Researcher: The target is acyl carrier protein from an unclassified Pseudomonas.

Target sequence: MDYFKSTRRNITPNSRLVEDLYIDSMSLVELVMALNESFAIELPEDEVAQWKTVRDICTSIVSCPHTMS

Starting minibinder sequence: MSRREKRAIYKKIVERAEELRRKHPSISEMDFPMLIVGQKIVAILVIRKLEELGIREGAEEIVLKEAVEWQEDYVKEILN

Co-folded model of the target and the binder:
Amino acid sequence: MDYFKSTRRNITPNSRLVEDLYIDSMSLVELVMALNESFAIELPEDEVAQWKTVRDICTSIVSCPHTMS
Amino acid sequence: MSRREKRAIYKKIVERAEELRRKHPSISEMDFPMLIVGQKIVAILVIRKLEELGIREGAEEIVLKEAVEWQEDYVKEILN
């Protein structure tokens, strides 16, 4: 399980989704769907397309209009 | 890993993040989303690797354990 340790250590707000974490487009789609469900939001496709770092994801979540009733 | 197992993991991640926020009021508005996002990224990457290795037995437990380890490390960083 040593390679899981290096994986989780590499996950920081400054980590780049593609270059540092190697998140592919399928994993990104799954992540977006899971986040939309968890936060009851709809992340805009144009914002998702601009994500570079983990922090960008958090920024989008904080700024996204809630769809909750 | 099944869709049902993934949803169970994601639910536990959210519940755990909410619990931490209650225990540590100093956790900022930006750190709370990071608690959830970070653990979900761990889960996605660990699941992908386990599937590549053909490991199915105990996969959910492994994923949750790695997510908790990440969360503990992150909380230490933000709380000092």
């Amino acid at each position: 399980m040593d390679y899981f340790k290096s994986t989780r250590r590499n996950i920081t707000p400054n980590s780049r989704l593609v270059e540092d974490l190697y998140i592919d487009s399928m994993s990104l789609v799954e992540l977006v769907m899971a986040l939309n469900e968890s936060f009851a939001i709809e992340l805009p496709e144009d914002e998702v397309a601009q994500w570079k770092t983990v922090r960008d994801i958090c920024t989008s979540i904080v700024s996204c209009p809630h769809t909750m009733s | 890993m099944s869709r049902r197992e993934k949803r169970a993991i994601y639910k536990k991640i959210v519940e755990r993040a909410e619990e931490l926020r209650r225990k540590h009021p100093s956790i900022s508005e930006m750190d709370f989303p990071m608690l959830i996002v970070g653990q979900k990224i761990v889960a996605i990457l660990v699941i992908r690797k386990l599937e590549e290795l053909g490991i199915r037995e105990g996969a959910e437990e492994i994923v949750l354990k790695e997510a908790v380890e990440w969360q503990e490390d992150y909380v230490k960083e933000i709380l000092n």

Modeller: All structures and binding effects here are computed rather than measured, so they may be mistaken.

Researcher: How does K65R affect the binder's recognition of the target?

Modeller: Predicted recognition is essentially the same. Lys65, on the binder's third helix, has no lasting contact with the target, while arginine reaches the target's Met1. Touching a chain end, which is often mobile, seems to add little. The starting design remains the parent for the next substitution.

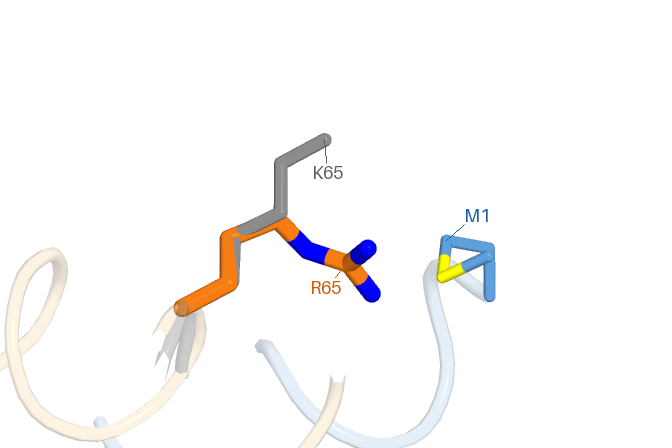
K65R beside target Met1, with the old side chain gray, the new one orange and the target residue blue. Dashes in these pictures mark polar contacts in a single prediction; only those that persist from model to model count as bonds in the text.

Researcher: Is I62T something I'd regret ordering, binding-wise?

Modeller: Not really; predicted binding is about unchanged. Ile62 on the binder's third helix only grazes the target's Met1 and Phe4. The smaller, more polar threonine settles against Phe4 with no evident benefit, so the parent stays.

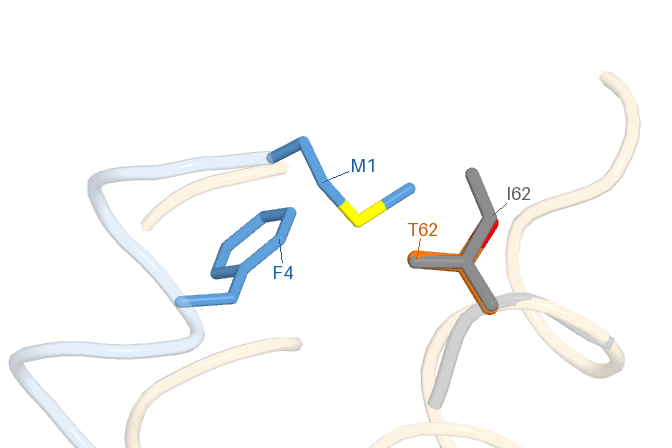
I62T with target Met1 and Phe4.

Researcher: Would you expect E66K to help the binder engage the target?

Modeller: No, modelled engagement seems unaffected. Glu66 on the binder's third helix lies against target Phe4 and forms a salt bridge with target Arg8. Lysine keeps the Phe4 contact but puts a positive charge beside Arg8, and binder Glu69 stops resting against that arginine. The contacts don't explain why this is tolerated. The parent is kept.

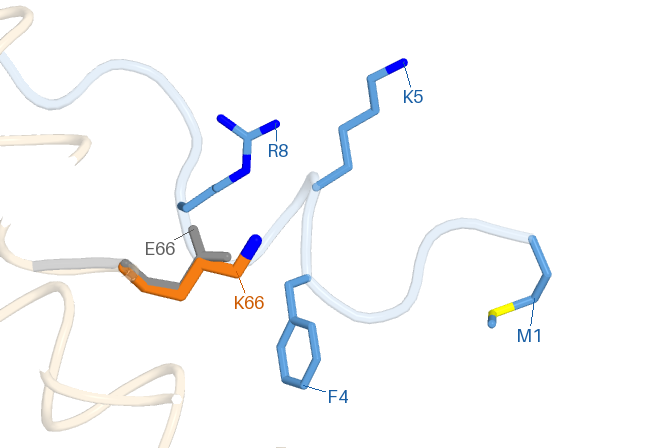
E66K with target Met1, Phe4, Lys5 and Arg8.

Researcher: If the L45I variant were made, would it lose grip on the target?

Modeller: No, its predicted grip stays about the same. At this position on the binder's second helix, leucine and isoleucine both touch target Thr7. Other contacts shift: binder Lys40 gains target Leu31, for instance, while binder Arg48 loses its salt bridge to target Asp24. The shifts have little net effect, and Leu45 stays.

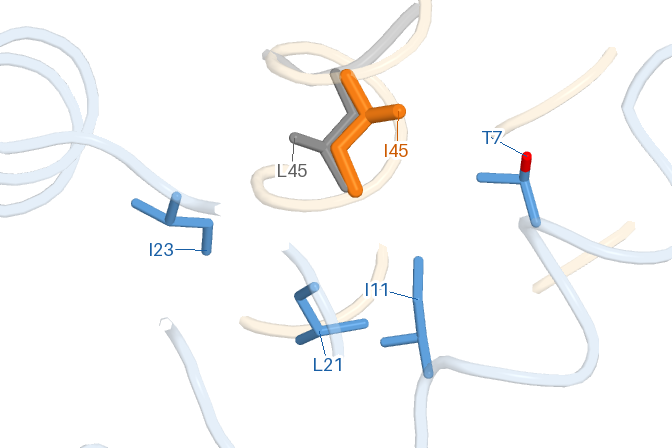
L45I with target Thr7, Ile11, Leu21 and Ile23.

Researcher: In the computational model, does K6L tighten or loosen the complex?

Modeller: It loosens the modelled complex. Lys6 on the binder's first helix forms a salt bridge with target Glu30. Leucine cannot pair with that charge and finds no steady partner, and the binder docks differently. The lysine probably helps set the binder's orientation, and it is retained.

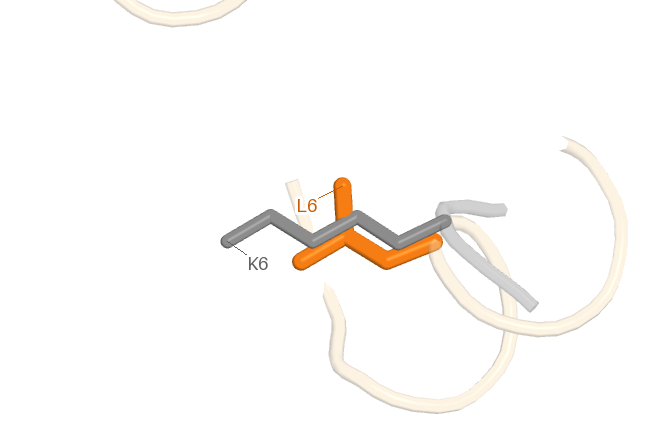
K6L, with the old binder laid onto the new pose and no target residue near enough to draw.

Researcher: Could you help me understand what E69L does to recognition?

Modeller: Predicted recognition improves. Glu69 on the binder's third helix both leans on target Arg8 and forms a salt bridge with it. Leucine keeps the contact without the charge pairing, and binder Glu66 now sits near the like-charged target Asp2. Arginine has a hydrocarbon stem, and with Asp2 in the vicinity, a nonpolar partner at position 69 may suit it better than an acid. This design becomes the parent.

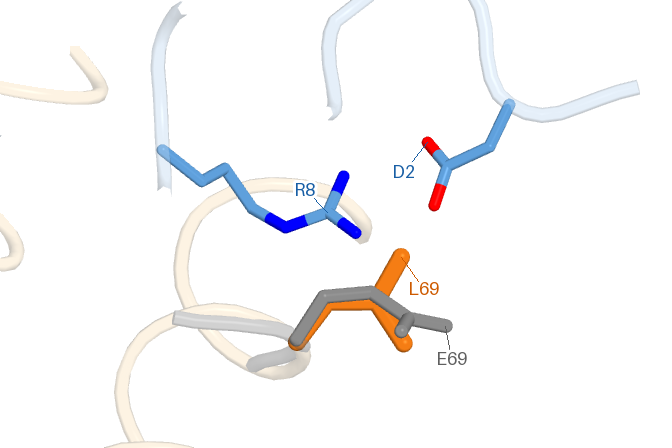
E69L with target Asp2 and Arg8.

Researcher: As far as binding goes, would I regret ordering E66V?

Modeller: Not really; binding is expected to be much the same. Valine touches target Phe4 and Arg8, giving up both the glutamate's salt bridge to Arg8 and its unfavorable closeness to target Asp2. Binder Asp73 now pairs with Arg8, which may compensate. The parent keeps Glu66.

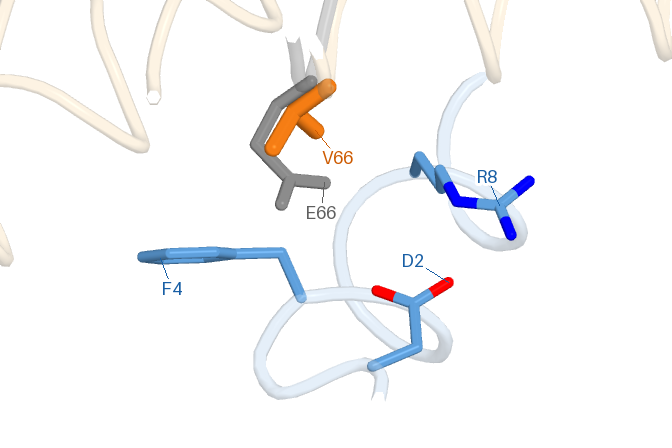
E66V with target Asp2, Phe4 and Arg8.

Researcher: Should M34N help the binder engage the target?

Modeller: No, it is predicted to hinder engagement severely. Met34 on the binder's second helix nestles among the target's Thr12, Pro13, Val54 and Cys58. Asparagine only brushes target Cys58 and Val62, and the binder adopts another pose. A short polar amide apparently cannot replace a long, flexible hydrophobic side chain in this largely nonpolar patch. Met34 stays.

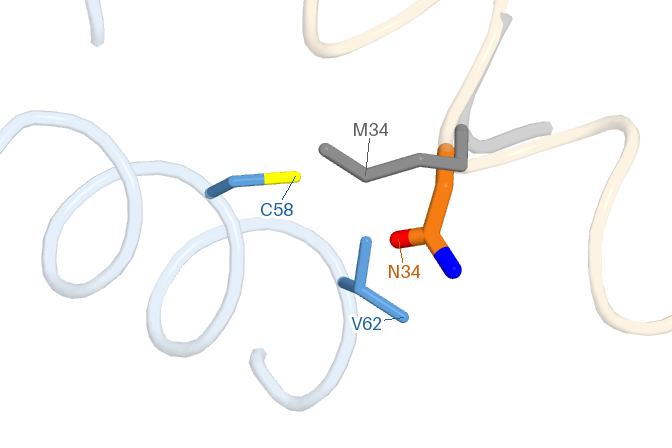
M34N with target Cys58 and Val62, the old binder laid onto the new pose.

Researcher: Would an L69D variant lose grip on the target?

Modeller: Yes, its predicted grip loosens. Aspartate touches target Arg8, as leucine does, and adds a salt bridge to it. Both acids tried at binder position 69 make that bridge and both trail leucine, which suggests that nonpolar contact is worth more here than charge pairing. Leu69 stays.

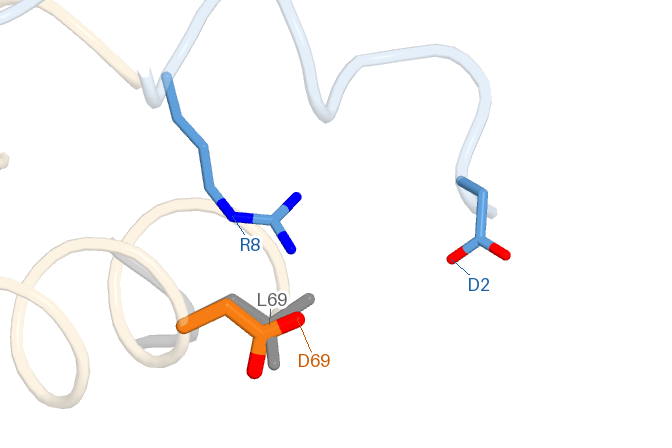
L69D with target Asp2 and Arg8.

Researcher: Does I36W make the modelled complex tighter or looser?

Modeller: It makes the modelled complex looser. Ile36 on the binder's second helix rests against target Phe39. Tryptophan still meets that ring, but the binder sits differently on the target. The bulky indole probably cannot fit the original arrangement, so the parent keeps Ile36.

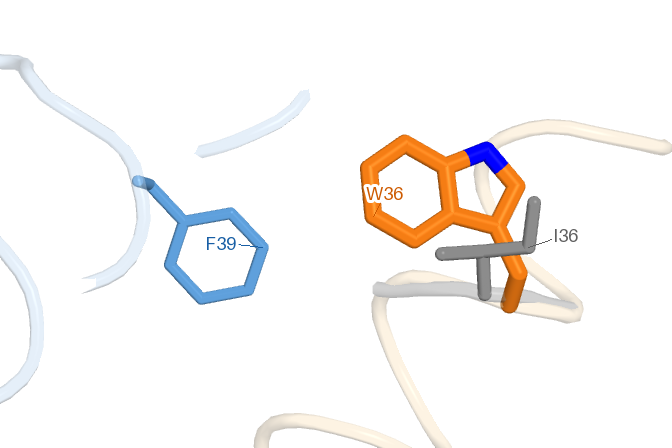
I36W with target Phe39, the old binder laid onto the new pose.

Researcher: What effect does E29V have on how well the target is recognized?

Modeller: Recognition suffers in the prediction. In the parent, Glu29 on the second helix touches target Val62. Valine holds no steady contact, and the pose changes. It may lack the reach, and its branched side chain is less suited to a helix, though the lost contact alone hardly explains the result. Glu29 stays.

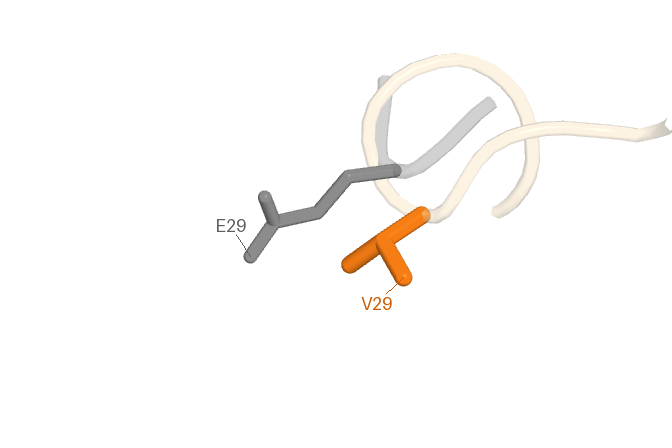
E29V, with the old binder laid onto the new pose and no target residue near enough to draw.

Researcher: Would ordering L45F be a cause for regret, binding-wise?

Modeller: Probably; predicted binding gets worse. Binder Leu45 touches target Thr7, and phenylalanine extends to target Leu21 and Ile23 as well. However, binder Ile41 loses those same residues, and binder Arg48 trades its hydrogen bond to the backbone of target Tyr22 for one to target Ser27. The ring seems to displace a neighbor that already fills the space. The parent is unchanged.

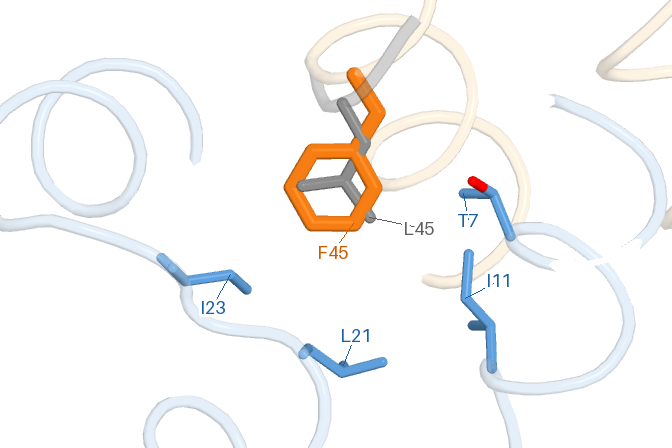
L45F with target Thr7, Ile11, Leu21 and Ile23.

Researcher: Do you expect E66D to help engagement?

Modeller: Yes, it is predicted to help. Like glutamate, aspartate touches target Phe4, forms a salt bridge with target Arg8 and lies near target Asp2, so the contacts don't explain the gain. Possibly the shorter side chain gives up less freedom in making the same bridge. This design, carrying E69L and E66D, becomes the parent.

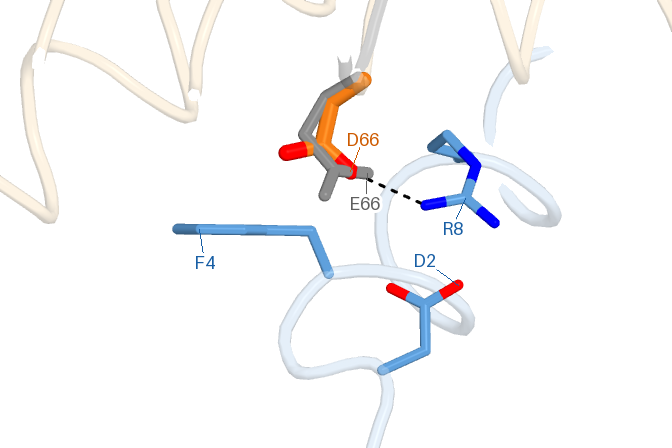
E66D with target Asp2, Phe4 and Arg8.

Researcher: If D66H were made, would the binder lose grip?

Modeller: Yes, its grip is expected to loosen. Histidine keeps the contact with target Phe4 and removes the like charge near target Asp2, but the salt bridge to target Arg8 becomes a hydrogen bond. Binder Val42 also gains contact with Arg8. Since lysine and valine each roughly match glutamate here, the loss likely reflects aspartate's particular fit more than charge alone. Asp66 stays.

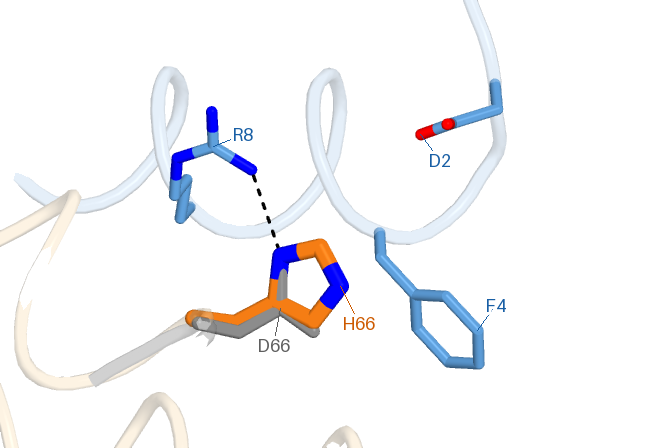
D66H with target Asp2, Phe4 and Arg8.

Researcher: In the model, does P33A tighten or loosen the complex?

Modeller: It tightens the modelled complex. Alanine touches target Cys58 and Ile61, just as proline does from this spot on the binder's second helix. Nearby, binder Met30 gains target Thr59, and binder Phe32 gains target Phe39. Proline lacks the backbone hydrogen used in helical bonding, so alanine may let this stretch settle more evenly against the target. This design becomes the parent.

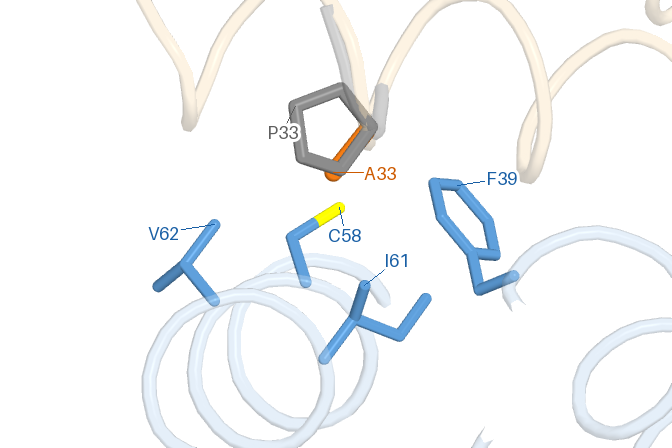
P33A with target Phe39, Cys58, Ile61 and Val62.

Researcher: How does recognition of the target respond to I44W?

Modeller: Predicted recognition suffers. Ile44 on the binder's second helix sits against target Leu31. Tryptophan instead meets target Ile23 and Ser27, hydrogen bonding to the serine. Meanwhile, binder Tyr10 loses its hydrogen bond to target Glu30, and binder Lys40 loses its hold on target Ala34. The large ring appears to gain its contacts at its neighbors' expense. Ile44 stays.

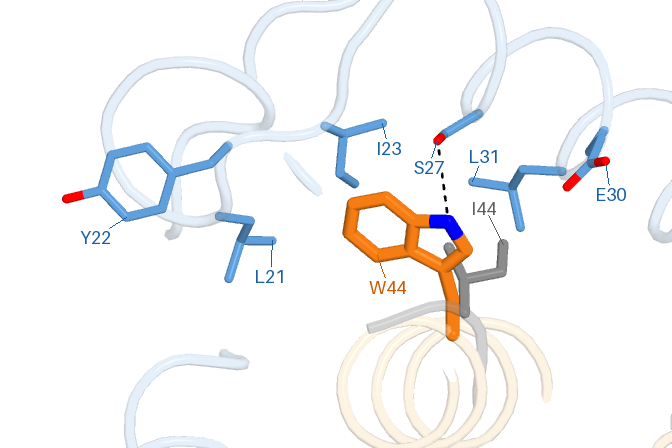
I44W with target Leu21, Tyr22, Ile23, Ser27, Glu30 and Leu31.

Researcher: In binding terms, is V42I an order I'd regret?

Modeller: Not really; computed binding is about unchanged. Val42 on the binder's second helix touches target Ile11, and isoleucine also reaches target Thr7 and Arg8. There seems to be room for the extra carbon but little reward for it, so the parent stays.

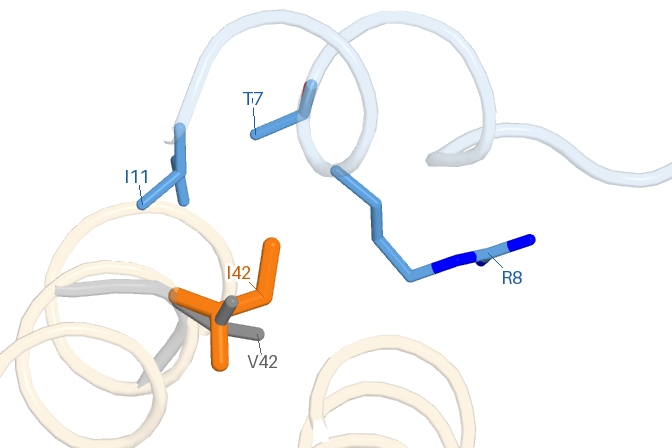
V42I with target Thr7, Arg8 and Ile11.

Researcher: Which design comes out best overall?

Modeller: The one combining P33A, E66D and E69L. It is predicted to bind far better than the starting design, and its interface is modelled with confidence.

Final sequence: MSRREKRAIYKKIVERAEELRRKHPSISEMDFAMLIVGQKIVAILVIRKLEELGIREGAEEIVLKDAVLWQEDYVKEILN

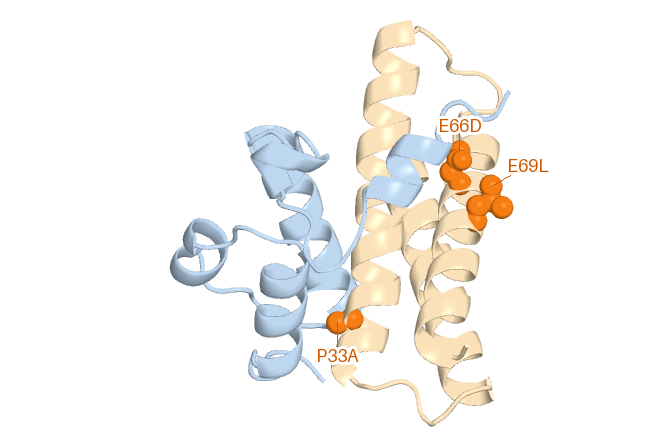
The final complex, with the target pale blue, the binder pale orange and the side chains that differ from the start as orange spheres.

Researcher: What does this target want from a binder?

Modeller: The predictions favor a hydrophobic face along the binder's second helix. Met34 appears especially important, reaching the target's Thr12, Pro13, Val54 and Cys58. Binder Val37 and Ile41 cover adjoining nonpolar surface, and binder Val46 and Leu50 meet target Phe4, though no design tests those positions. Alanine is preferred to proline at binder position 33, and medium-sized aliphatic side chains suit 36, 44 and 45.

Around that face, the favored binder keeps Lys6 near target Glu30, and Glu29 over valine. Its untested polar contacts include Arg7 with target Glu37, Tyr10 with target Glu30, Lys40 with target Ala34 and Ser38, and Arg48 with target Tyr22 and Asp24. Beside target Arg8, the third helix does best with a short acid at 66 and nonpolar leucine at 69, with binder Trp70 lying alongside.

The predictions argue against a short polar residue at binder position 34, large aromatics at 36, 44 or 45, leucine at 6 and an acid at 69. An added contact or salt bridge does not reliably improve predicted binding, particularly when it disturbs what neighboring side chains already do.